The target is bacterial thioredoxin.

Target sequence: MNHVQTIEAINEMKEQNDLSLLYISRTQCSVCHALLPQVEELLEEKYPSVAAVHVNADELPEIAGEYSIFTVPVMIVFAEGKEMFRKARFVPMEEFDQQLGKLKEAMEA

Starting antibody Fv, numbered sequentially along each chain: VH: QITLKESGPTLVKPTQTLTLTCTFSGFSLSESLVWVSWIRQPPGKALEWLASIYNGKSAPYNPSLKSRLTVTKDTSKNQVVLTMTNMDPVDTATYYCARLRFGSFDYWGQGTLVTVSS VL: DIQMTQSPSSLSTSVGDRVTITCRASQDISDDLAWYQQKPGKAPKLLIYDDDELESGVASRFSGSGSGTDFTFTISSLQPEDVATYFCQQSASSSLTFGQGTKLEIK

Every structure and effect described here is a computational prediction, and none has been confirmed by experiment.

The first trial makes L:S30→W (L: marks the binder's light chain, H: its heavy chain, and target residues have no prefix), and predicted affinity is much lower. This CDR-L1 serine lies against R89 and F90 and hydrogen-bonds to the backbone of A88 and F90. With tryptophan, the complex cannot be modelled reliably, perhaps because so large a ring has no room that close to the backbone. The starting design remains the current lead.

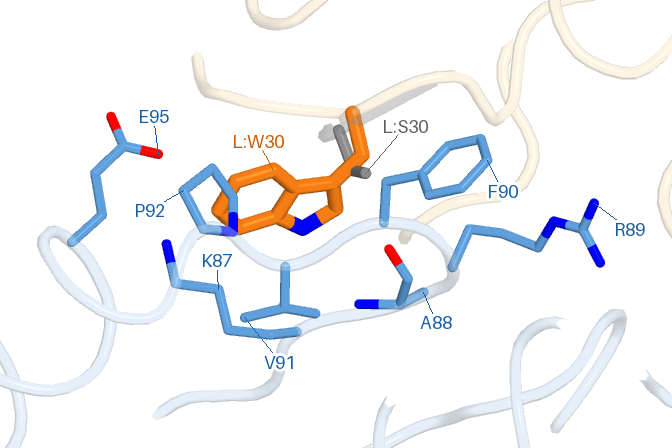
L:S30→W near A88, R89 and F90, with the old side chain gray, the new one orange and target residues blue. These views use one predicted model apiece and draw its polar contacts as dashes; the description keeps to bonds found in a majority of the models.

H:S52→N + H:S58→G + L:D50→N also lowers predicted affinity sharply. In the current lead, H:S52 grazes F70, H:S58 rests on G65, and L:D50 forms a salt bridge with R89. The variant has no dependable binding geometry. Removing a negative charge opposite R89 is a plausible cause, but the substitutions cannot be judged separately.

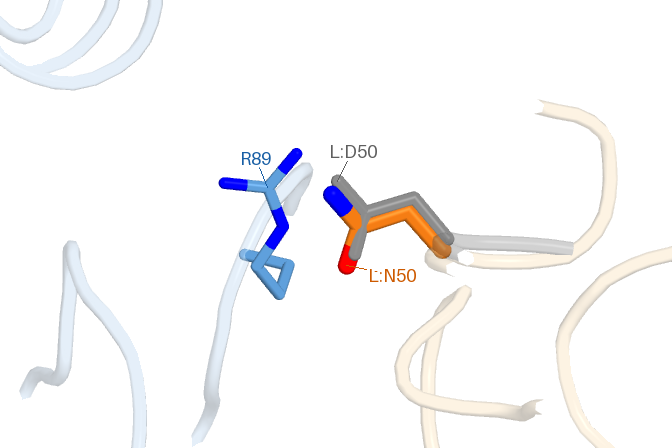
L:D50→N beside R89, with the variant overlaid on the earlier pose.

With L:L96→I, predicted affinity is higher, and this variant becomes the current lead. Both isomers contact F70 from CDR-L3, so the gain probably comes from shape, as isoleucine branches closer to the backbone. L:S91 now reaches F70 too, L:D31 meets F90 and H:P60 meets S68, while H:S32 loses its packing against D58.

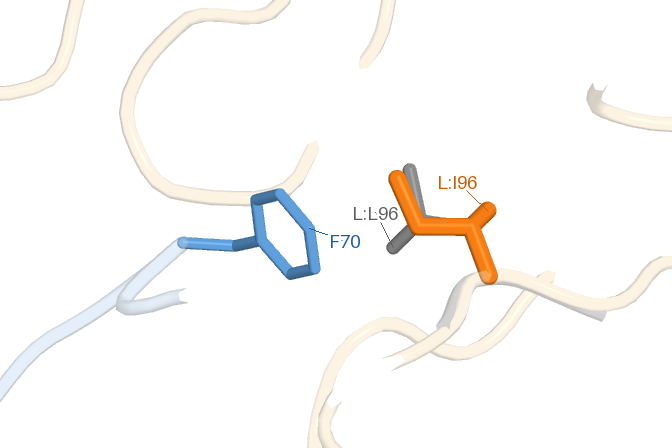
L:L96→I next to F70.

The next trial, H:S32→T + H:G56→S + L:A92→I, raises predicted affinity, and all three substitutions are carried forward. L:A92 only brushes R86 and A88, whereas isoleucine settles against A88 and R89. Neither new heavy-chain residue holds a steady contact here, and the hydrogen bond from H:S32 to D58 is gone. Nearby, H:L33 trades I69 and V72 for P61 and E62. The added nonpolar surface of L:I92 is a tempting explanation, though this trial does not isolate it.

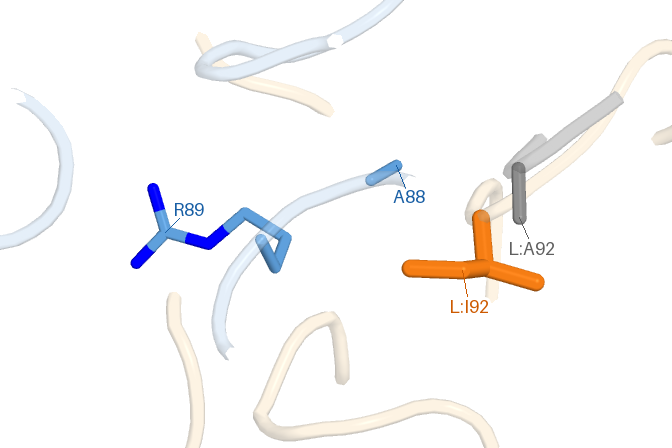
L:A92→I with A88 and R89.

Predicted affinity falls steeply with H:W35→L. The CDR-H1 tryptophan spans S68, I69 and F70 and hydrogen-bonds to the I69 backbone, while leucine retains only F70. Being hydrophobic is apparently not enough here: the indole ring also offers a broad face and an NH donor, and leucine has neither.

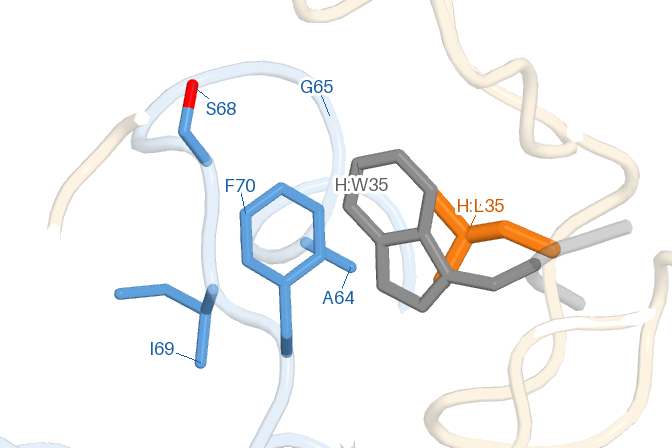
H:W35→L facing A64, G65, S68, I69 and F70.

For H:S58→N + H:L100→T + H:G103→S, predicted affinity is far lower. Each original residue engages the target: H:S58 hydrogen-bonds to the G65 backbone, H:L100 sits against F70, and H:G103 makes a backbone-to-backbone hydrogen bond with F70. No trustworthy arrangement emerges for the variant. Disturbing CDR-H3 around F70 could account for this, but so could the change beside G65.

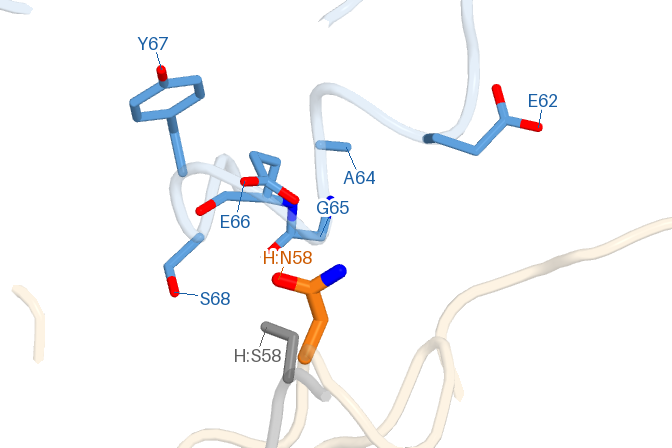
H:S58→N near G65, E66 and S68, overlaid on the earlier pose.

H:F102→L gives a much lower predicted affinity. The CDR-H3 phenylalanine lies against R26, but leucine only skims R26, F70 and T71, and H:Y54 also loses touch with P61. An aromatic face can interact favorably with arginine's flat, positively charged group, which may be what the aliphatic replacement gives up.

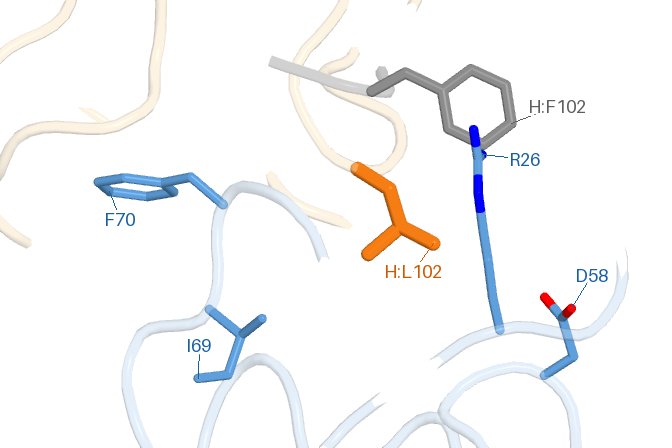
H:F102→L among R26, D58, I69 and F70.

After L:I92→Y, predicted affinity is again far below that of the current lead. Isoleucine fits against A88 and R89, whereas the tyrosine variant cannot be placed on the target with confidence. A long, rigid ring probably exceeds the space available.

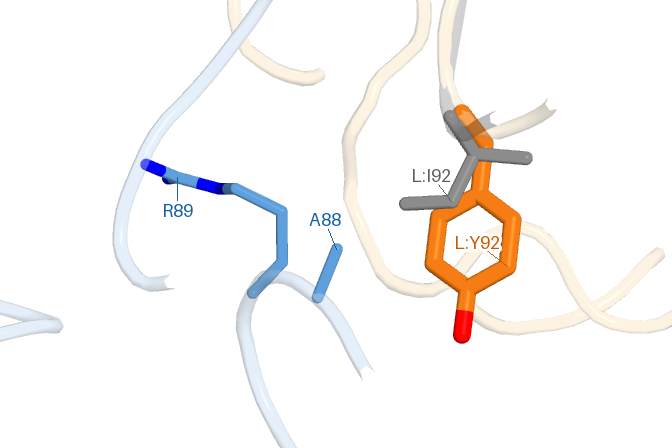
L:I92→Y by A88 and R89, overlaid on the earlier pose.

The trial of H:S58→Y brings a large drop in predicted affinity. This CDR-H2 serine touches G65 and hydrogen-bonds to its backbone, and with tyrosine the binding mode becomes uncertain. Both residues carry a hydroxyl, but tyrosine holds it much farther out, likely too far to preserve that close approach.

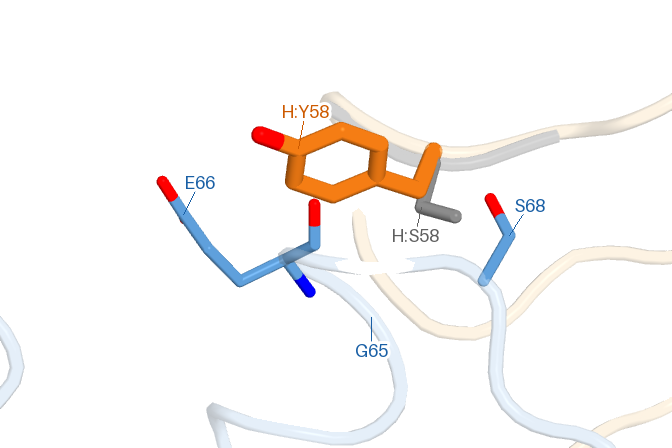
H:S58→Y near G65, E66 and S68, overlaid on the earlier pose.

H:G103→F leaves predicted affinity much lower. Glycine pairs its backbone with that of F70, and the variant yields no reliable complex. A backbone hydrogen bond can still depend on residue identity: a side chain here may collide with the target or prevent a loop conformation that glycine allows.

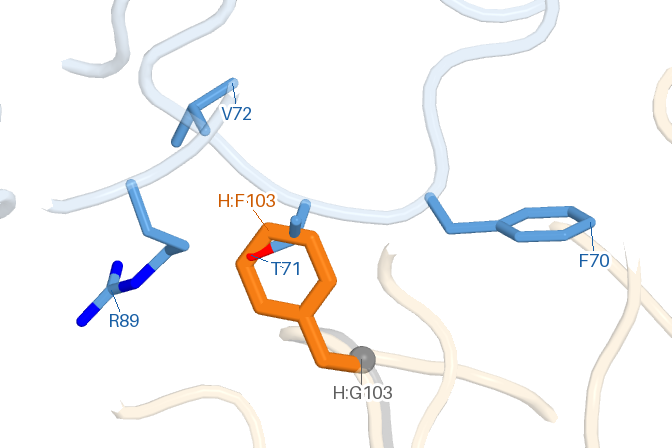
H:G103→F with F70, T71, V72 and R89, overlaid on the earlier pose.

Predicted affinity is lower for H:R101→Y + L:D32→S + L:I92→L. Neither H:R101 nor its replacement makes lasting contact with the target. Serine loosens the contact that L:D32 has with T71, and L:L92 keeps A88 but lets go of R89. Poorer light-chain packing may be responsible, although an indirect effect through CDR-H3 is also possible. The current lead is unchanged.

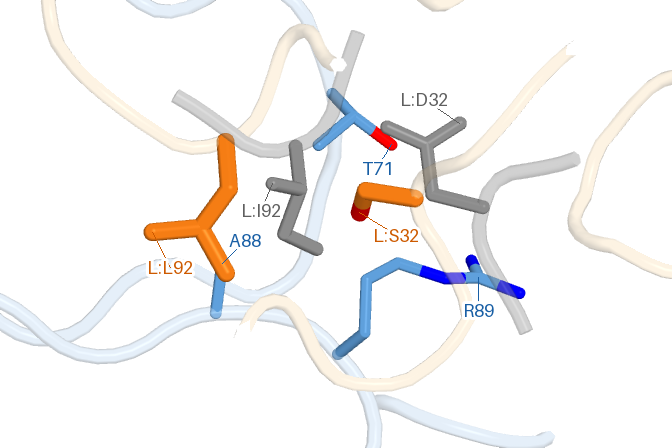
L:I92→L and L:D32→S alongside T71, A88 and R89.

L:S93→Y yields a higher predicted affinity and joins the current lead. Serine hardly reaches F70, while tyrosine extends along the strand residues R86, K87 and A88. Its ring seems to cover underused target surface, enough to outweigh the loss of contact between neighboring L:I92 and R89.

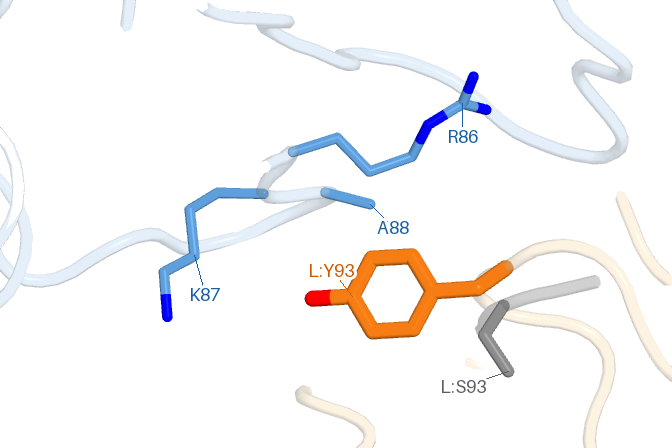
L:S93→Y with R86, K87 and A88.

With H:Y54→R, predicted affinity rises, and the substitution is kept. Arginine preserves the tyrosine's hydrogen bond to the P61 backbone and its contacts with A64 and G65, though it no longer packs against P61. Elsewhere, H:T32 gains contact with A57 and a hydrogen bond to D58, while H:S58 loses its bond to G65. A positive charge may suit a region containing D58 and E62, but no salt bridge appears, so the cause is uncertain.

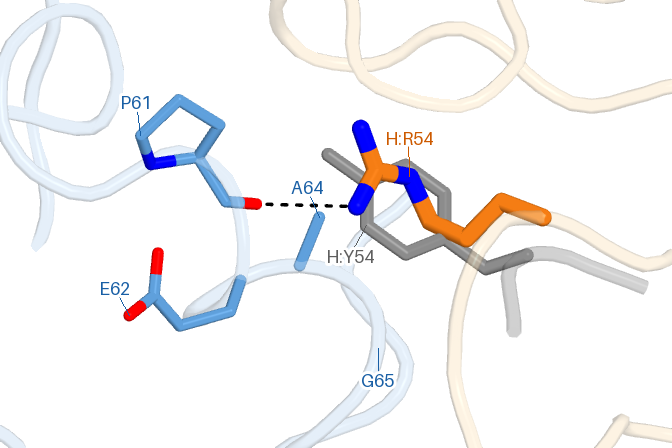
H:Y54→R beside P61, E62, A64 and G65.

L:Y93→R makes predicted affinity much lower. Of the tyrosine's partners, arginine holds only R86 and gives up K87 and A88. Besides removing the ring, it places a positive charge next to the basic R86 and K87, where repulsion is likely.

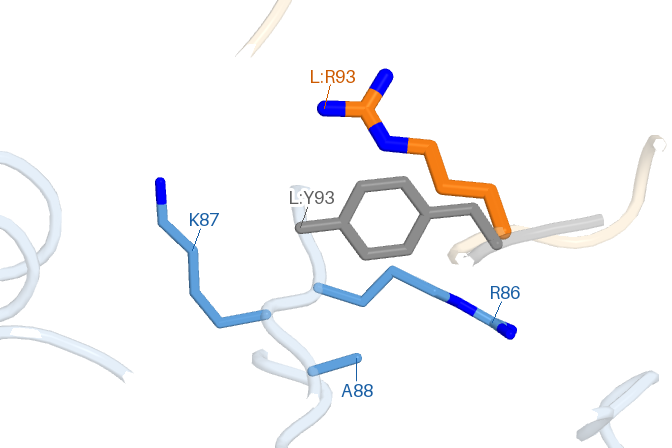
L:Y93→R with R86, K87 and A88.

Under H:L33→F, predicted affinity is lower. Leucine contacts I69 and V72, and phenylalanine adds A57, A64, F70 and T71. However, H:W35 loses S68 and its hydrogen bond to the I69 backbone. The larger ring may gain its contacts at the expense of an important neighbor, so touching more of the target need not help.

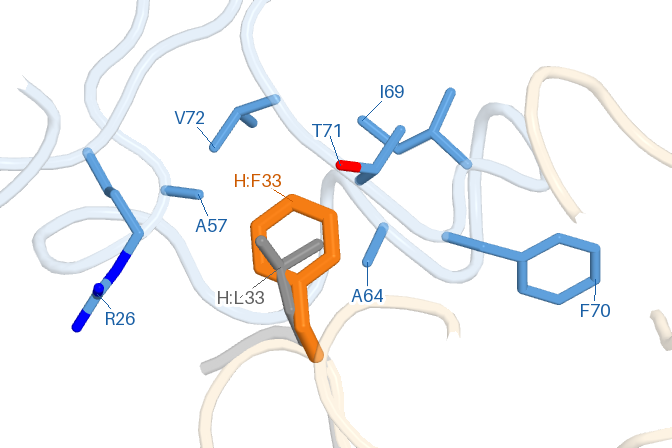
H:L33→F among A57, A64, I69, F70, T71 and V72.

H:F102→Y leaves predicted affinity essentially unchanged, and the current lead keeps phenylalanine. Either ring rests against R26. Read together with the leucine variant, this suggests that the aromatic ring matters and that an added hydroxyl is merely tolerated.

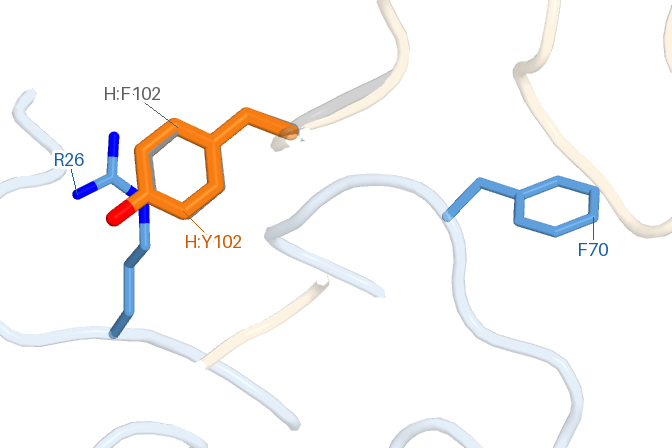
H:F102→Y next to R26 and F70.

Predicted affinity is far lower with H:S52→L. Serine and leucine both touch F70, so the contacts do not explain the result. One possibility is that the space beside F70 accepts only a small residue, which would also fit the earlier combination containing asparagine here.

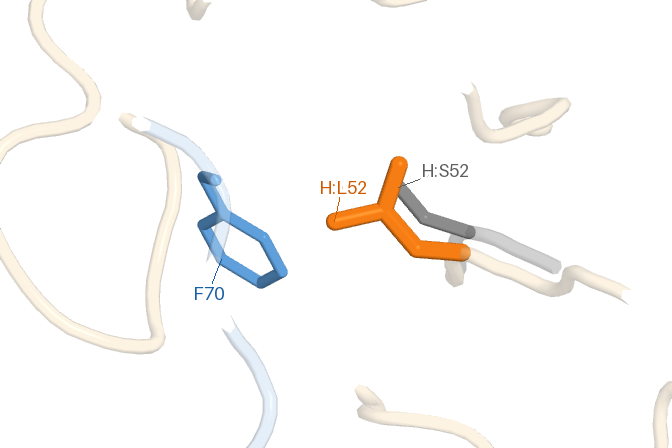
H:S52→L beside F70.

L:S30→F lowers predicted affinity. Phenylalanine spreads over A88, R89, F90 and P92, and L:D28 no longer sits close to the like-charged E95, but the serine's hydrogen bond to the F90 backbone disappears. As with tryptophan, the likely lesson is that a small hydrogen-bonding side chain serves this position better than an aromatic one.

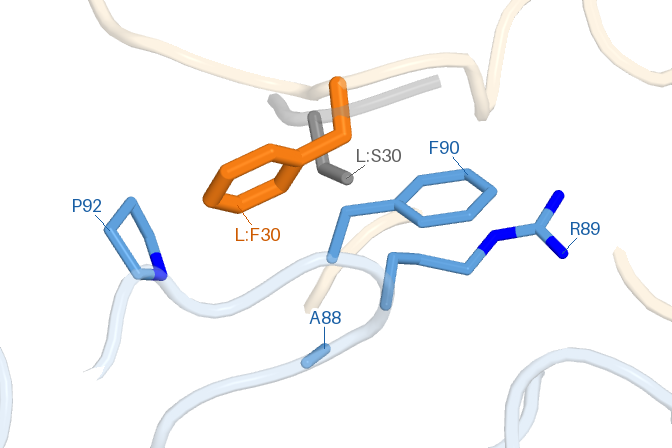
L:S30→F with A88, R89, F90 and P92.

The best design overall carries H:S32→T + H:Y54→R + H:G56→S + L:A92→I + L:S93→Y + L:L96→I. Its predicted affinity is much higher than that of the starting design, and its interface is modelled with confidence.

Final sequence: VH: QITLKESGPTLVKPTQTLTLTCTFSGFSLSETLVWVSWIRQPPGKALEWLASIRNSKSAPYNPSLKSRLTVTKDTSKNQVVLTMTNMDPVDTATYYCARLRFGSFDYWGQGTLVTVSS VL: DIQMTQSPSSLSTSVGDRVTITCRASQDISDDLAWYQQKPGKAPKLLIYDDDELESGVASRFSGSGSGTDFTFTISSLQPEDVATYFCQQSIYSSITFGQGTKLEIK

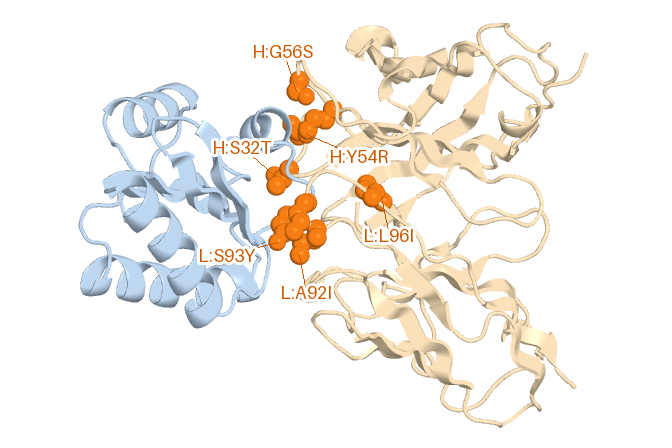
The whole final complex, with the target pale blue, the binder pale orange and side chains that differ from the start as orange spheres.

Against this thioredoxin, the predictions favor a binder that closely surrounds F70. H:W35, H:P60, H:L100 and L:I96 supply nonpolar surface, with the small H:S52 and L:S91 alongside, while H:W35 and H:G103 hydrogen-bond to the backbone of the same target loop. Tryptophan is preferred to leucine at H:35, and isoleucine to leucine at L:96.

Around that center, they favor an aromatic ring at H:102 for R26, arginine at H:54 against the helix bearing P61 to G65, and tyrosine at L:93 along R86 to A88. The best design also has a medium-sized aliphatic residue at L:92 and pairs the acidic L:D31 and L:D50 with R89, although those salt bridges are not tested on their own.

The predictions disfavor bulk where serine or glycine sits close to the target, at L:30, H:52, H:58 and H:103. They also argue against aromatic rings at H:33 and L:92, and against a positive charge at L:93. Extra size appears most useful where there is open target surface to cover and no backbone hydrogen bond to displace.